The target is a C-type lysozyme inhibitor domain-containing protein from Vibrio nereis, and the starting design is a 73-residue minibinder.

Target sequence: MNSKWLTVGALASFVVGCAQSQHKTEYLTYHCEAEKSFEVAYFPEKESAILRVSGQPYPLIQVPSGSGARYILDDKTTAENAITLYTKGNEARLELEQSVYKNCKTD

Starting design: NNASDALPPAETKEMIDYMHDFIGLRIKKGEDPEYVLGLIEAFEIMLRRMGLDDRLELASWLREDYEKKFGQQ

This is the structural model for those sequences.
Amino acid sequence: MNSKWLTVGALASFVVGCAQSQHKTEYLTYHCEAEKSFEVAYFPEKESAILRVSGQPYPLIQVPSGSGARYILDDKTTAENAITLYTKGNEARLELEQSVYKNCKTD
Amino acid sequence: NNASDALPPAETKEMIDYMHDFIGLRIKKGEDPEYVLGLIEAFEIMLRRMGLDDRLELASWLREDYEKKFGQQ
Repeated sequence: MNSKWLTVGALASFVVGCAQSQHKTEYLTYHCEAEKSFEVAYFPEKESAILRVSGQPYPLIQVPSGSGARYILDDKTTAENAITLYTKGNEARLELEQSVYKNCKTD
Repeated sequence: NNASDALPPAETKEMIDYMHDFIGLRIKKGEDPEYVLGLIEAFEIMLRRMGLDDRLELASWLREDYEKKFGQQ
């Protein structure tokens, strides 16, 4: 009788799986040249991130990258490349409109 | 320090990102290391000639991957 696995079928729902993988949002702080900084929360399972610069949040999506990772603004209404975040290990580079944050490192 | 923070036109940035991706894929596939090193060197030369020296940090990430993939003797 395998009904105990089927009874736990409600537990086999995506809800139970999601509960076990509960995400705690943690922002990493990157410190860059010229005393610039920004924060990023990564969501690897969604291939996405949230960038925070001067308190302003920007939703990012991951795209293919030759080395490390690359994230771009998640906004189809923007015709320009307004935001690009490049990361490698604990290093990053952020291009935000007319601003460049370079040689960025997090702990 | 305007020169160090110059942003290229969007089309140029797109081409640079494409070349970075192209080279990175060749490294991951383990293609001929002399060919791939030549691509990295060409990429670095082009960035310097375009006055985009601050983007050499992206090229340095490709060199790290190159050394990890092929640098063992």

The binder lays helices 1 and 3 across the target's strands and the target loop running from Ser65 to Ser67. From helix 1, Lys13 pairs with target Glu95, and Asp17 and Asp21 with target Arg70. From helix 3, Leu58 and Trp61 cover target Tyr86, while Asp54 and Glu57 pair with target Arg93. Every structure and outcome here is computed, with no affinity measurements behind them. Each mutant is built from, and compared with, the best design so far, called the incumbent.

## Mutant 1

Q: What impact does Leu7Met have on binding strength?

A: Predicted strength is about the same, so Leu7 stays. From a binder loop, leucine rests against target Glu95, Gln98 and Val100, whereas methionine touches only Glu95. The other contacts appear to contribute little.

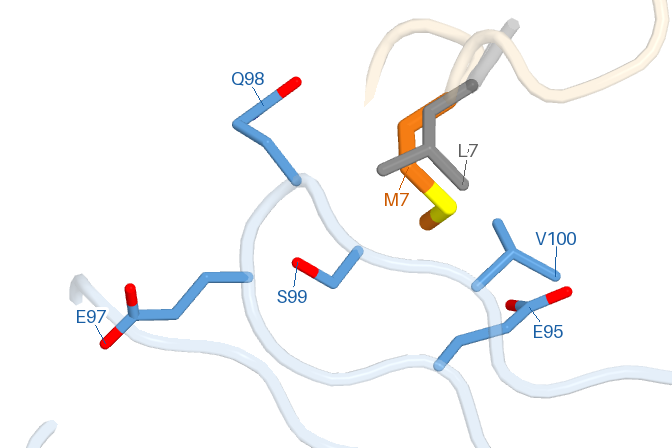
Leu7Met near target Glu95, Gln98 and Val100, with the old side chain gray, the new one orange and target residues blue. These views use one predicted model apiece and draw its polar contacts as dashes; only those that persist from model to model count as bonds in the text.

## Mutant 2

Q: What consequence does Lys13Tyr have for binding?

A: Predicted binding becomes far weaker, and Lys13 stays. This helix 1 lysine hydrogen-bonds to target Thr84 and forms a salt bridge with target Glu95. The mutant cannot be placed reliably, so a poor fit for the bulky ring is only a guess.

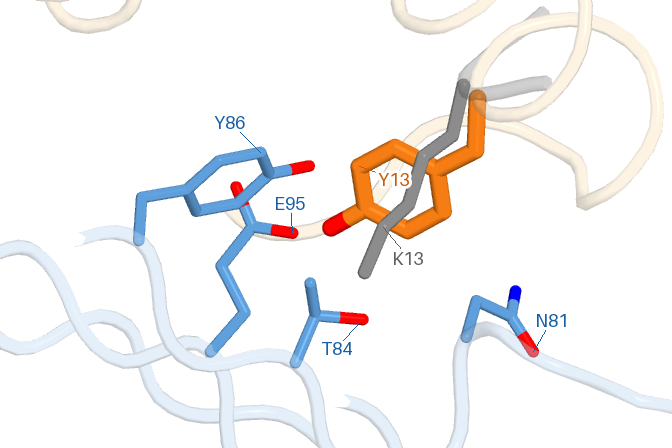
Lys13Tyr near target Thr84, Tyr86 and Glu95.

## Mutant 3

Q: If the incumbent acquires Ala10Pro, which way does binding move?

A: Probably nowhere; the prediction stays flat and Ala10 remains. Neither residue makes lasting contact with the target. Proline often disrupts helices, but may be tolerated this near the start of helix 1.

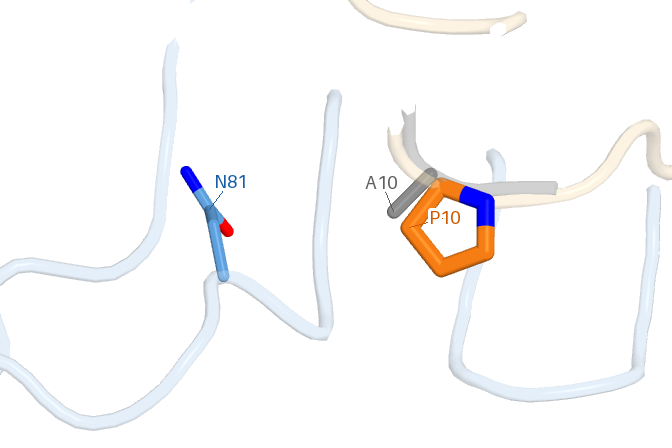
Ala10Pro near target Asn81.

## Mutant 4

Q: Do Asp5Ile and Asp54Glu together damage binding?

A: They do; predicted binding suffers and both are dropped. In the binder's loop, Ile5 loses the aspartate's salt bridge to target Lys102. On helix 3, Glu54 keeps a backbone hydrogen bond to target Arg93 but loses the salt bridge with it. Either loss could be responsible.

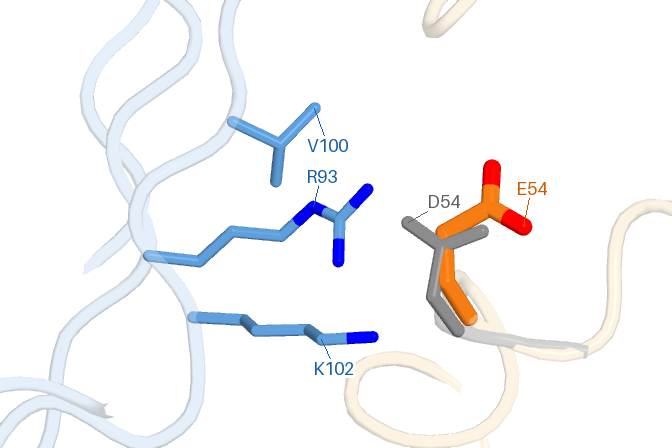
Asp54Glu near target Arg93, Val100 and Lys102.

## Mutant 5

Q: How does Lys13Met affect binding strength?

A: Predicted strength decreases, so lysine stays. Methionine is similarly long and flexible but uncharged. It gives up the hydrogen bond to target Thr84 and the salt bridge to target Glu95, which it merely grazes, and nothing appears to make up for them.

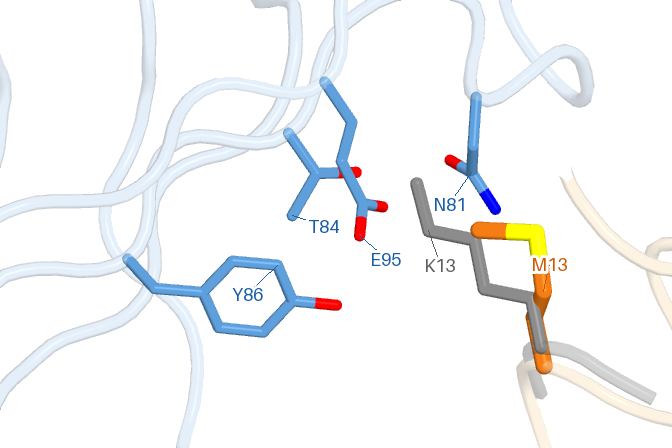
Lys13Met near target Thr84, Tyr86 and Glu95.

## Mutant 6

Q: What follows from combining Lys13Asn and Asp65Glu?

A: Binding is predicted to become much weaker, and neither is kept. The pair alters both Lys13's link to target Thr84 and Glu95 and, on helix 3, Asp65's link to target Ser67 and Lys88. No dependable binding arrangement emerges, and the blame cannot be divided.

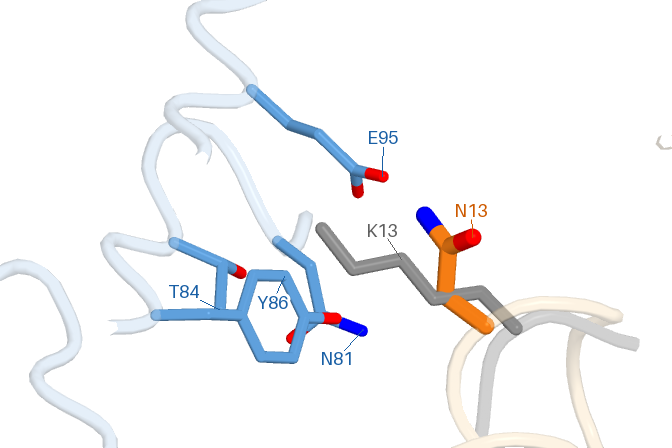
Lys13Asn laid onto the earlier design's pose, near target Thr84, Tyr86 and Glu95.

## Mutant 7

Q: Were the incumbent to gain Arg55Leu and Glu57Trp, where would binding go?

A: It is expected to stay about level, so the incumbent stands. On helix 3, Leu55 loses arginine's salt bridge to target Glu95, along with its like-charge approach to target Arg93. Trp57 trades a salt bridge to Arg93 and a hydrogen bond to the backbone of target Asn103 for packing against target Tyr86 and Arg93. Gains and losses may cancel.

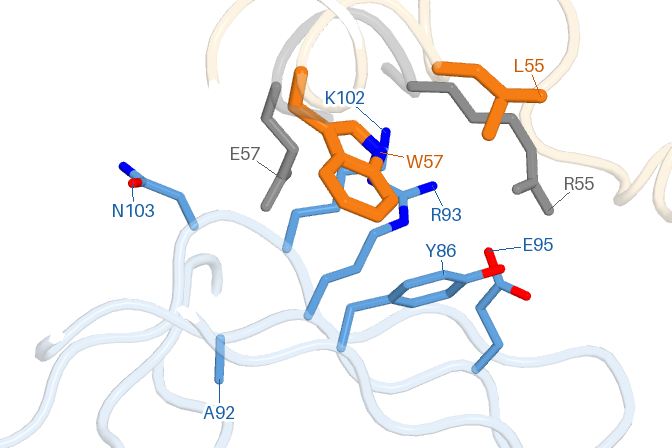
Glu57Trp and Arg55Leu near target Tyr86, Arg93 and Glu95.

## Mutant 8

Q: Do Asp17Trp and Gly24Asn harm binding?

A: They do, severely in the prediction, and both are dropped. On helix 1, Asp17 forms a salt bridge with target Arg70 and a hydrogen bond with target Tyr86, while Gly24 skims target Gly66. The mutant has no trustworthy placement. Losing the acid is a plausible cause, but so is crowding by either larger residue.

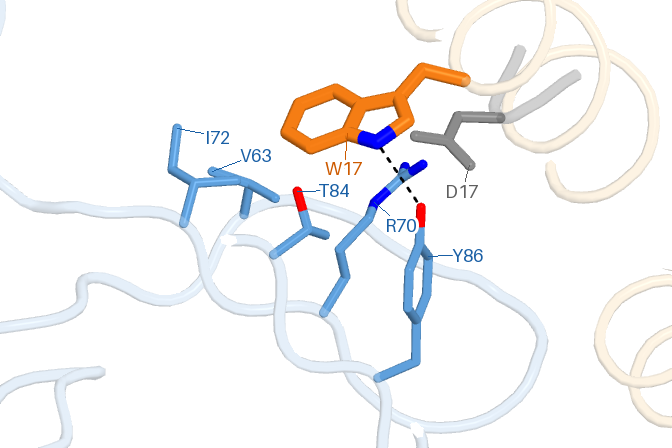
Asp17Trp near target Arg70, Thr84 and Tyr86.

## Mutant 9

Q: What impact do Ala10Tyr and Lys28Arg have on binding strength?

A: Predicted strength increases, and this mutant becomes the incumbent. Tyr10 reaches from helix 1 to target Glu80, where alanine had no lasting contact. Farther along the helix, Arg28 hydrogen-bonds to the backbone of target Gly66, whereas lysine bonded to that of Ser65. The added surface may help, but the credit belongs to the pair.

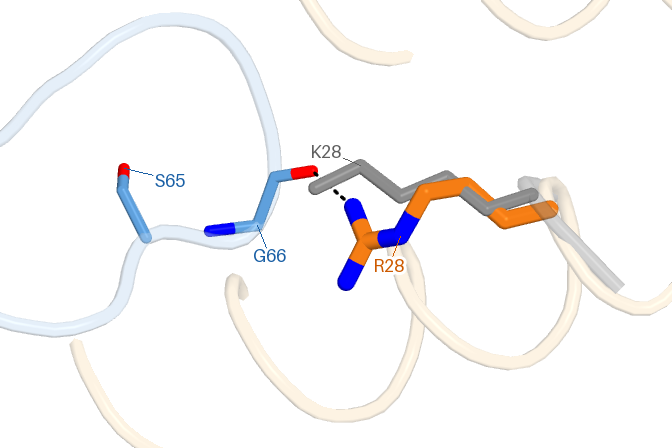
Lys28Arg near target Ser65 and Gly66.

## Mutant 10

Q: What does Lys13Val mean for binding?

A: Little; predicted binding is essentially unchanged and Lys13 remains. Valine loses the bonds to target Thr84 and Glu95 and only brushes target Tyr86 and Glu95. The charge is therefore not indispensable, and the contacts do not explain why valine is tolerated when methionine is not.

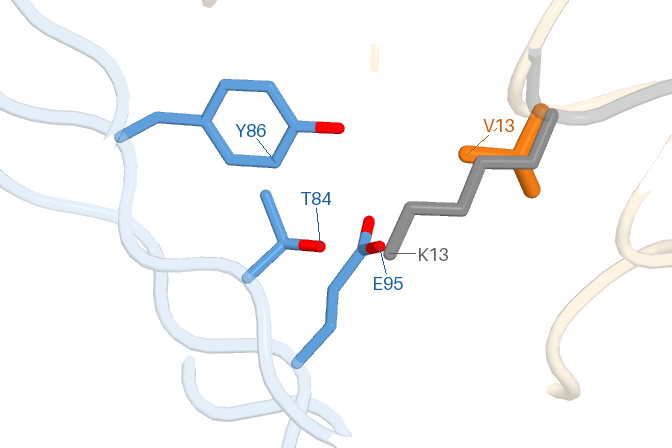
Lys13Val near target Thr84, Tyr86 and Glu95.

## Mutant 11

Q: With Leu62Ala and Glu64Asp added, which way does binding move?

A: Sharply downward, the prediction says, so both are dropped. On helix 3, Leu62 lies against target Ser67, and Glu64 sits near the like-charged target Glu91. Both side chains shorten, and the complex can no longer be modelled with confidence. Lost packing may contribute, though neither substitution is isolated.

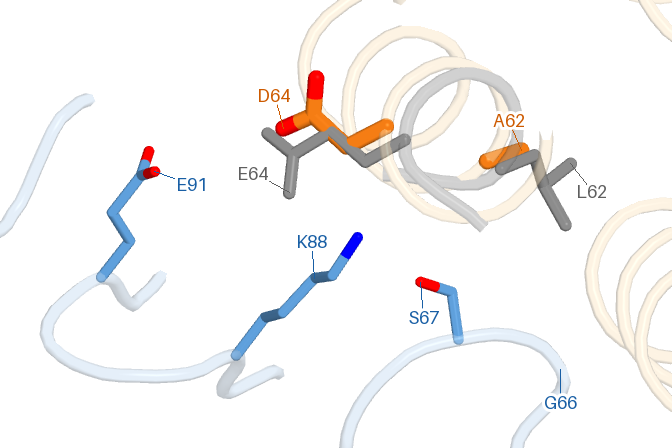
Glu64Asp and Leu62Ala near target Ser67, Lys88 and Glu91.

## Mutant 12

Q: Does Arg55Leu on its own damage binding?

A: It does; predicted binding suffers and Arg55 stays. Leucine settles against target Arg93 and removes the like-charge contact, but offers target Glu95 no polar partner. This hints that Trp57 compensated in mutant 7, although the incumbent has since changed.

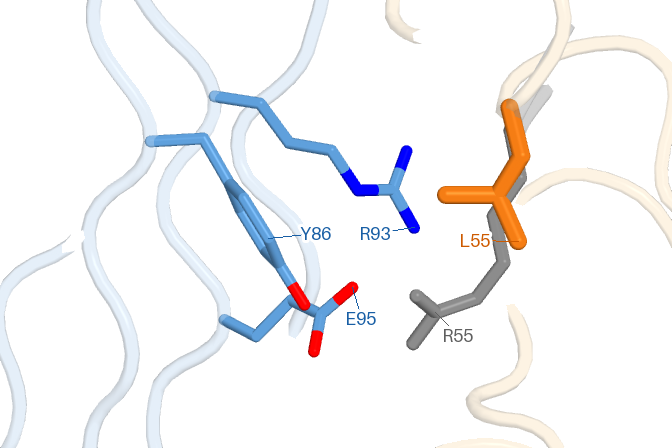
Arg55Leu near target Tyr86, Arg93 and Glu95.

## Mutant 13

Q: How does Asp54Ala affect binding strength?

A: Modelled strength decreases, so Asp54 stays. Alanine preserves the backbone hydrogen bond to target Arg93 but cannot form the salt bridge. That points to the acidic side chain as the useful part.

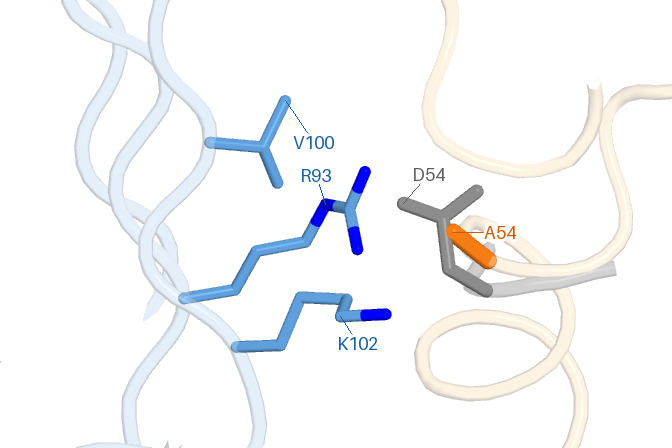
Asp54Ala near target Arg93, Val100 and Lys102.

## Mutant 14

Q: What consequence does Leu62Ser have for binding?

A: Predicted binding becomes far weaker, and leucine stays. Its snug contact with target Ser67 dwindles to a light touch. Serine may be too small and polar to fill this space or support the neighboring binder residues.

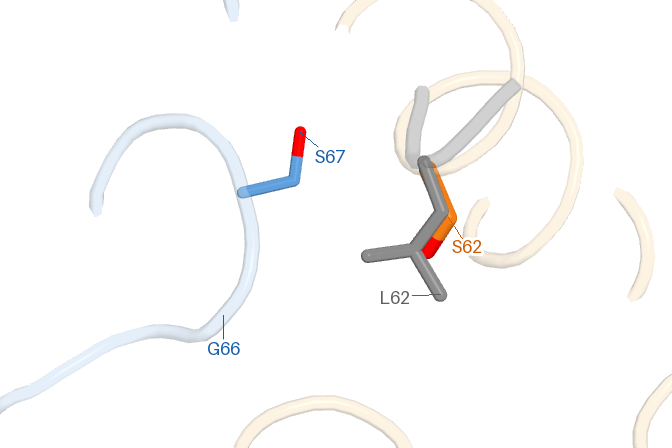
Leu62Ser near target Gly66 and Ser67.

## Mutant 15

Q: If the incumbent takes on Arg55Tyr, which way does binding move?

A: Upward, by prediction, making this the new incumbent. Tyrosine lies against target Arg93 and Glu95 and hydrogen-bonds to the latter. Like leucine, it removes a positive charge beside Arg93, but its hydroxyl still gives Glu95 a partner, which probably explains the difference.

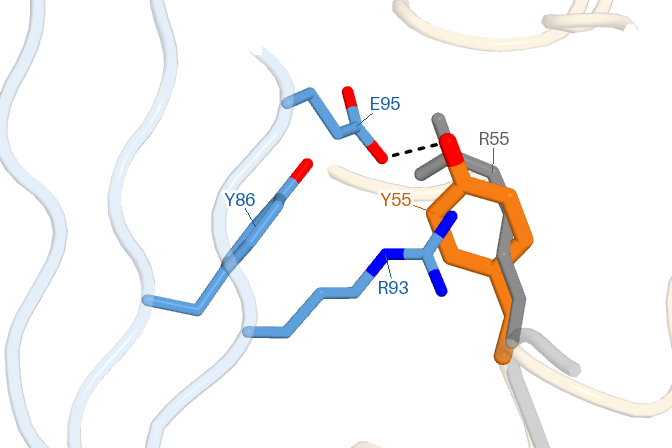
Arg55Tyr near target Tyr86, Arg93 and Glu95.

## Mutant 16

Q: Do Asp54Glu and Leu62Val hurt binding?

A: They do; predicted binding suffers heavily and neither is kept. Glu54 retains the salt bridge to target Arg93 and adds another to target Lys102. However, Val62 scarcely reaches target Ser67, and binder Tyr55 loses its packing against Arg93. The extra charge pairing is not enough, and either substitution could be at fault.

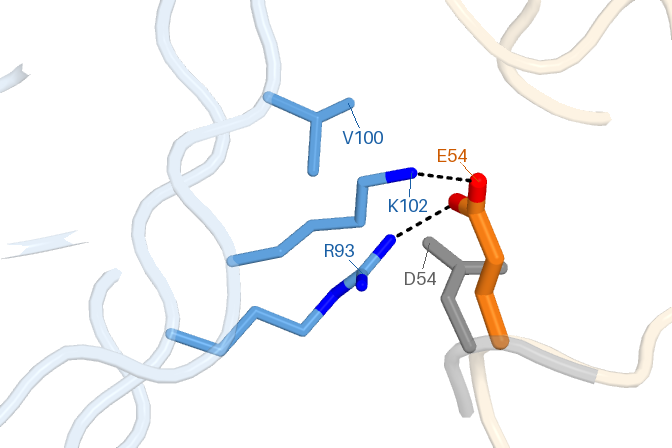
Asp54Glu near target Arg93, Val100 and Lys102.

## Mutant 17

Q: What impact does Glu57Phe have on binding strength?

A: Predicted strength increases, and this mutant takes over as incumbent. By this stage Glu57 no longer pairs with target Arg93 and sits near the like-charged target Glu91. Phenylalanine removes that likely repulsion and lays its ring against target Tyr86 and Arg93, aromatic and cationic groups that suit it. Binder Asp54 also gains a salt bridge to target Lys102, and binder His20 and Trp61 engage target Ser67 more fully.

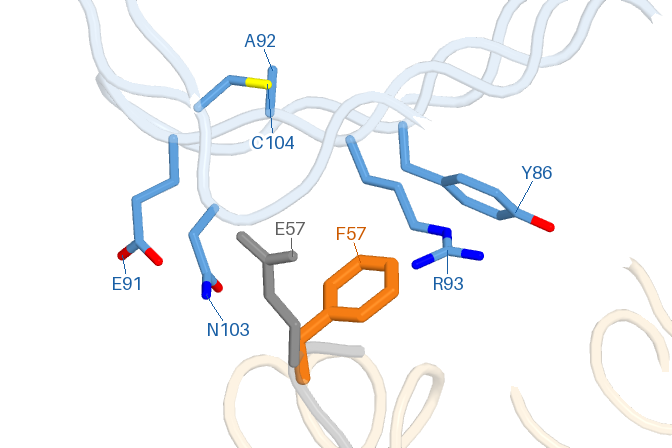
Glu57Phe near target Tyr86, Glu91 and Arg93.

## Mutant 18

Q: What does Leu62Thr do to binding?

A: Very little; predicted binding is about the same and Leu62 remains. Threonine makes only glancing contact with target Ser67, as serine and valine did, so that contact cannot explain the differing outcomes. The interface with Phe57 may be more forgiving, but this is untested.

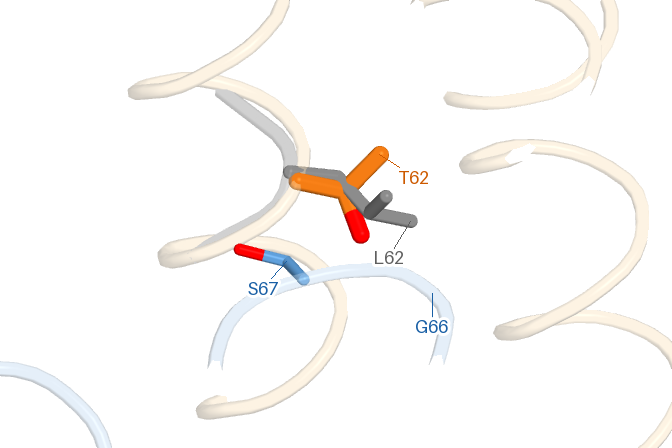
Leu62Thr near target Gly66 and Ser67.

## Mutant 19

Q: Should the incumbent acquire Arg28Asn, where would binding go?

A: Probably nowhere; the prediction is flat and Arg28 stays. The shorter asparagine loses the hydrogen bond to the backbone of target Gly66, and binder Asp21 loses its bonds to target Gly66 and Arg70. These contacts appear dispensable in this design.

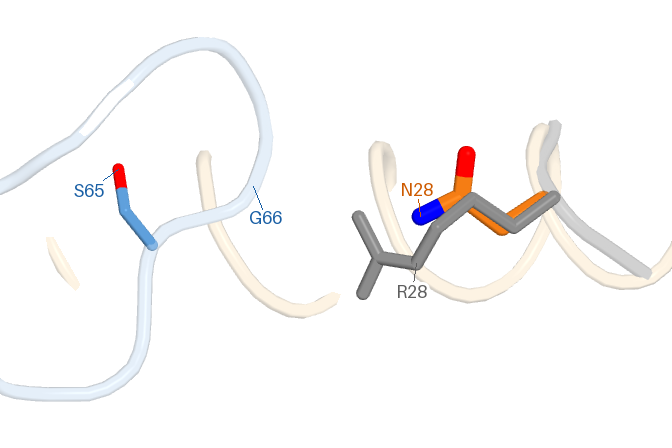
Arg28Asn near target Ser65 and Gly66.

## The final design

The best design is mutant 17, which carries Ala10Tyr, Lys28Arg, Arg55Tyr and Glu57Phe. It is predicted to bind far better than the start, with a confidently modelled interface.

Final sequence: NNASDALPPYETKEMIDYMHDFIGLRIRKGEDPEYVLGLIEAFEIMLRRMGLDDYLFLASWLREDYEKKFGQQ

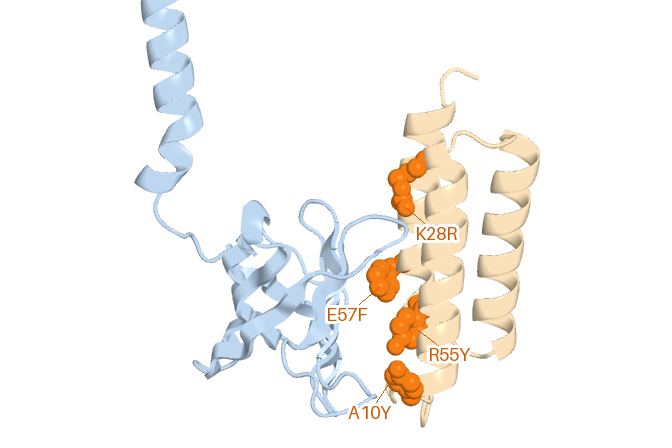
The whole final complex, with the target pale blue, the binder pale orange and side chains that differ from the start as orange spheres.

## What this target wants

The predictions favor aromatic residues on helix 3 over the target's strands: Tyr55 to cover target Arg93 and hydrogen-bond to target Glu95, and Phe57 against target Tyr86 and Arg93. Binder Leu58 and Trp61 complete this patch, though neither is varied. Around it, the predictions favor keeping binder Asp54 beside target Arg93 and Lys102, and binder Leu62 against target Ser67, with threonine tolerated there in the final design.

On helix 1, they favor lysine or valine at position 13, and Tyr10 and Arg28 as a pair, though position 28 also accepts asparagine. Binder Asp17, facing target Arg70 and Tyr86, and Asp65, facing target Ser67 and Lys88, seem worth keeping, on evidence from double mutants only.

The predictions disfavor tyrosine or methionine at binder position 13, alanine at 54, leucine alone at 55 and serine at 62. Where the target's own charges are mixed, as at Glu91, Arg93 and Glu95, they prefer a neutral ring at binder positions 55 and 57 to a charge that sits beside one of the same sign.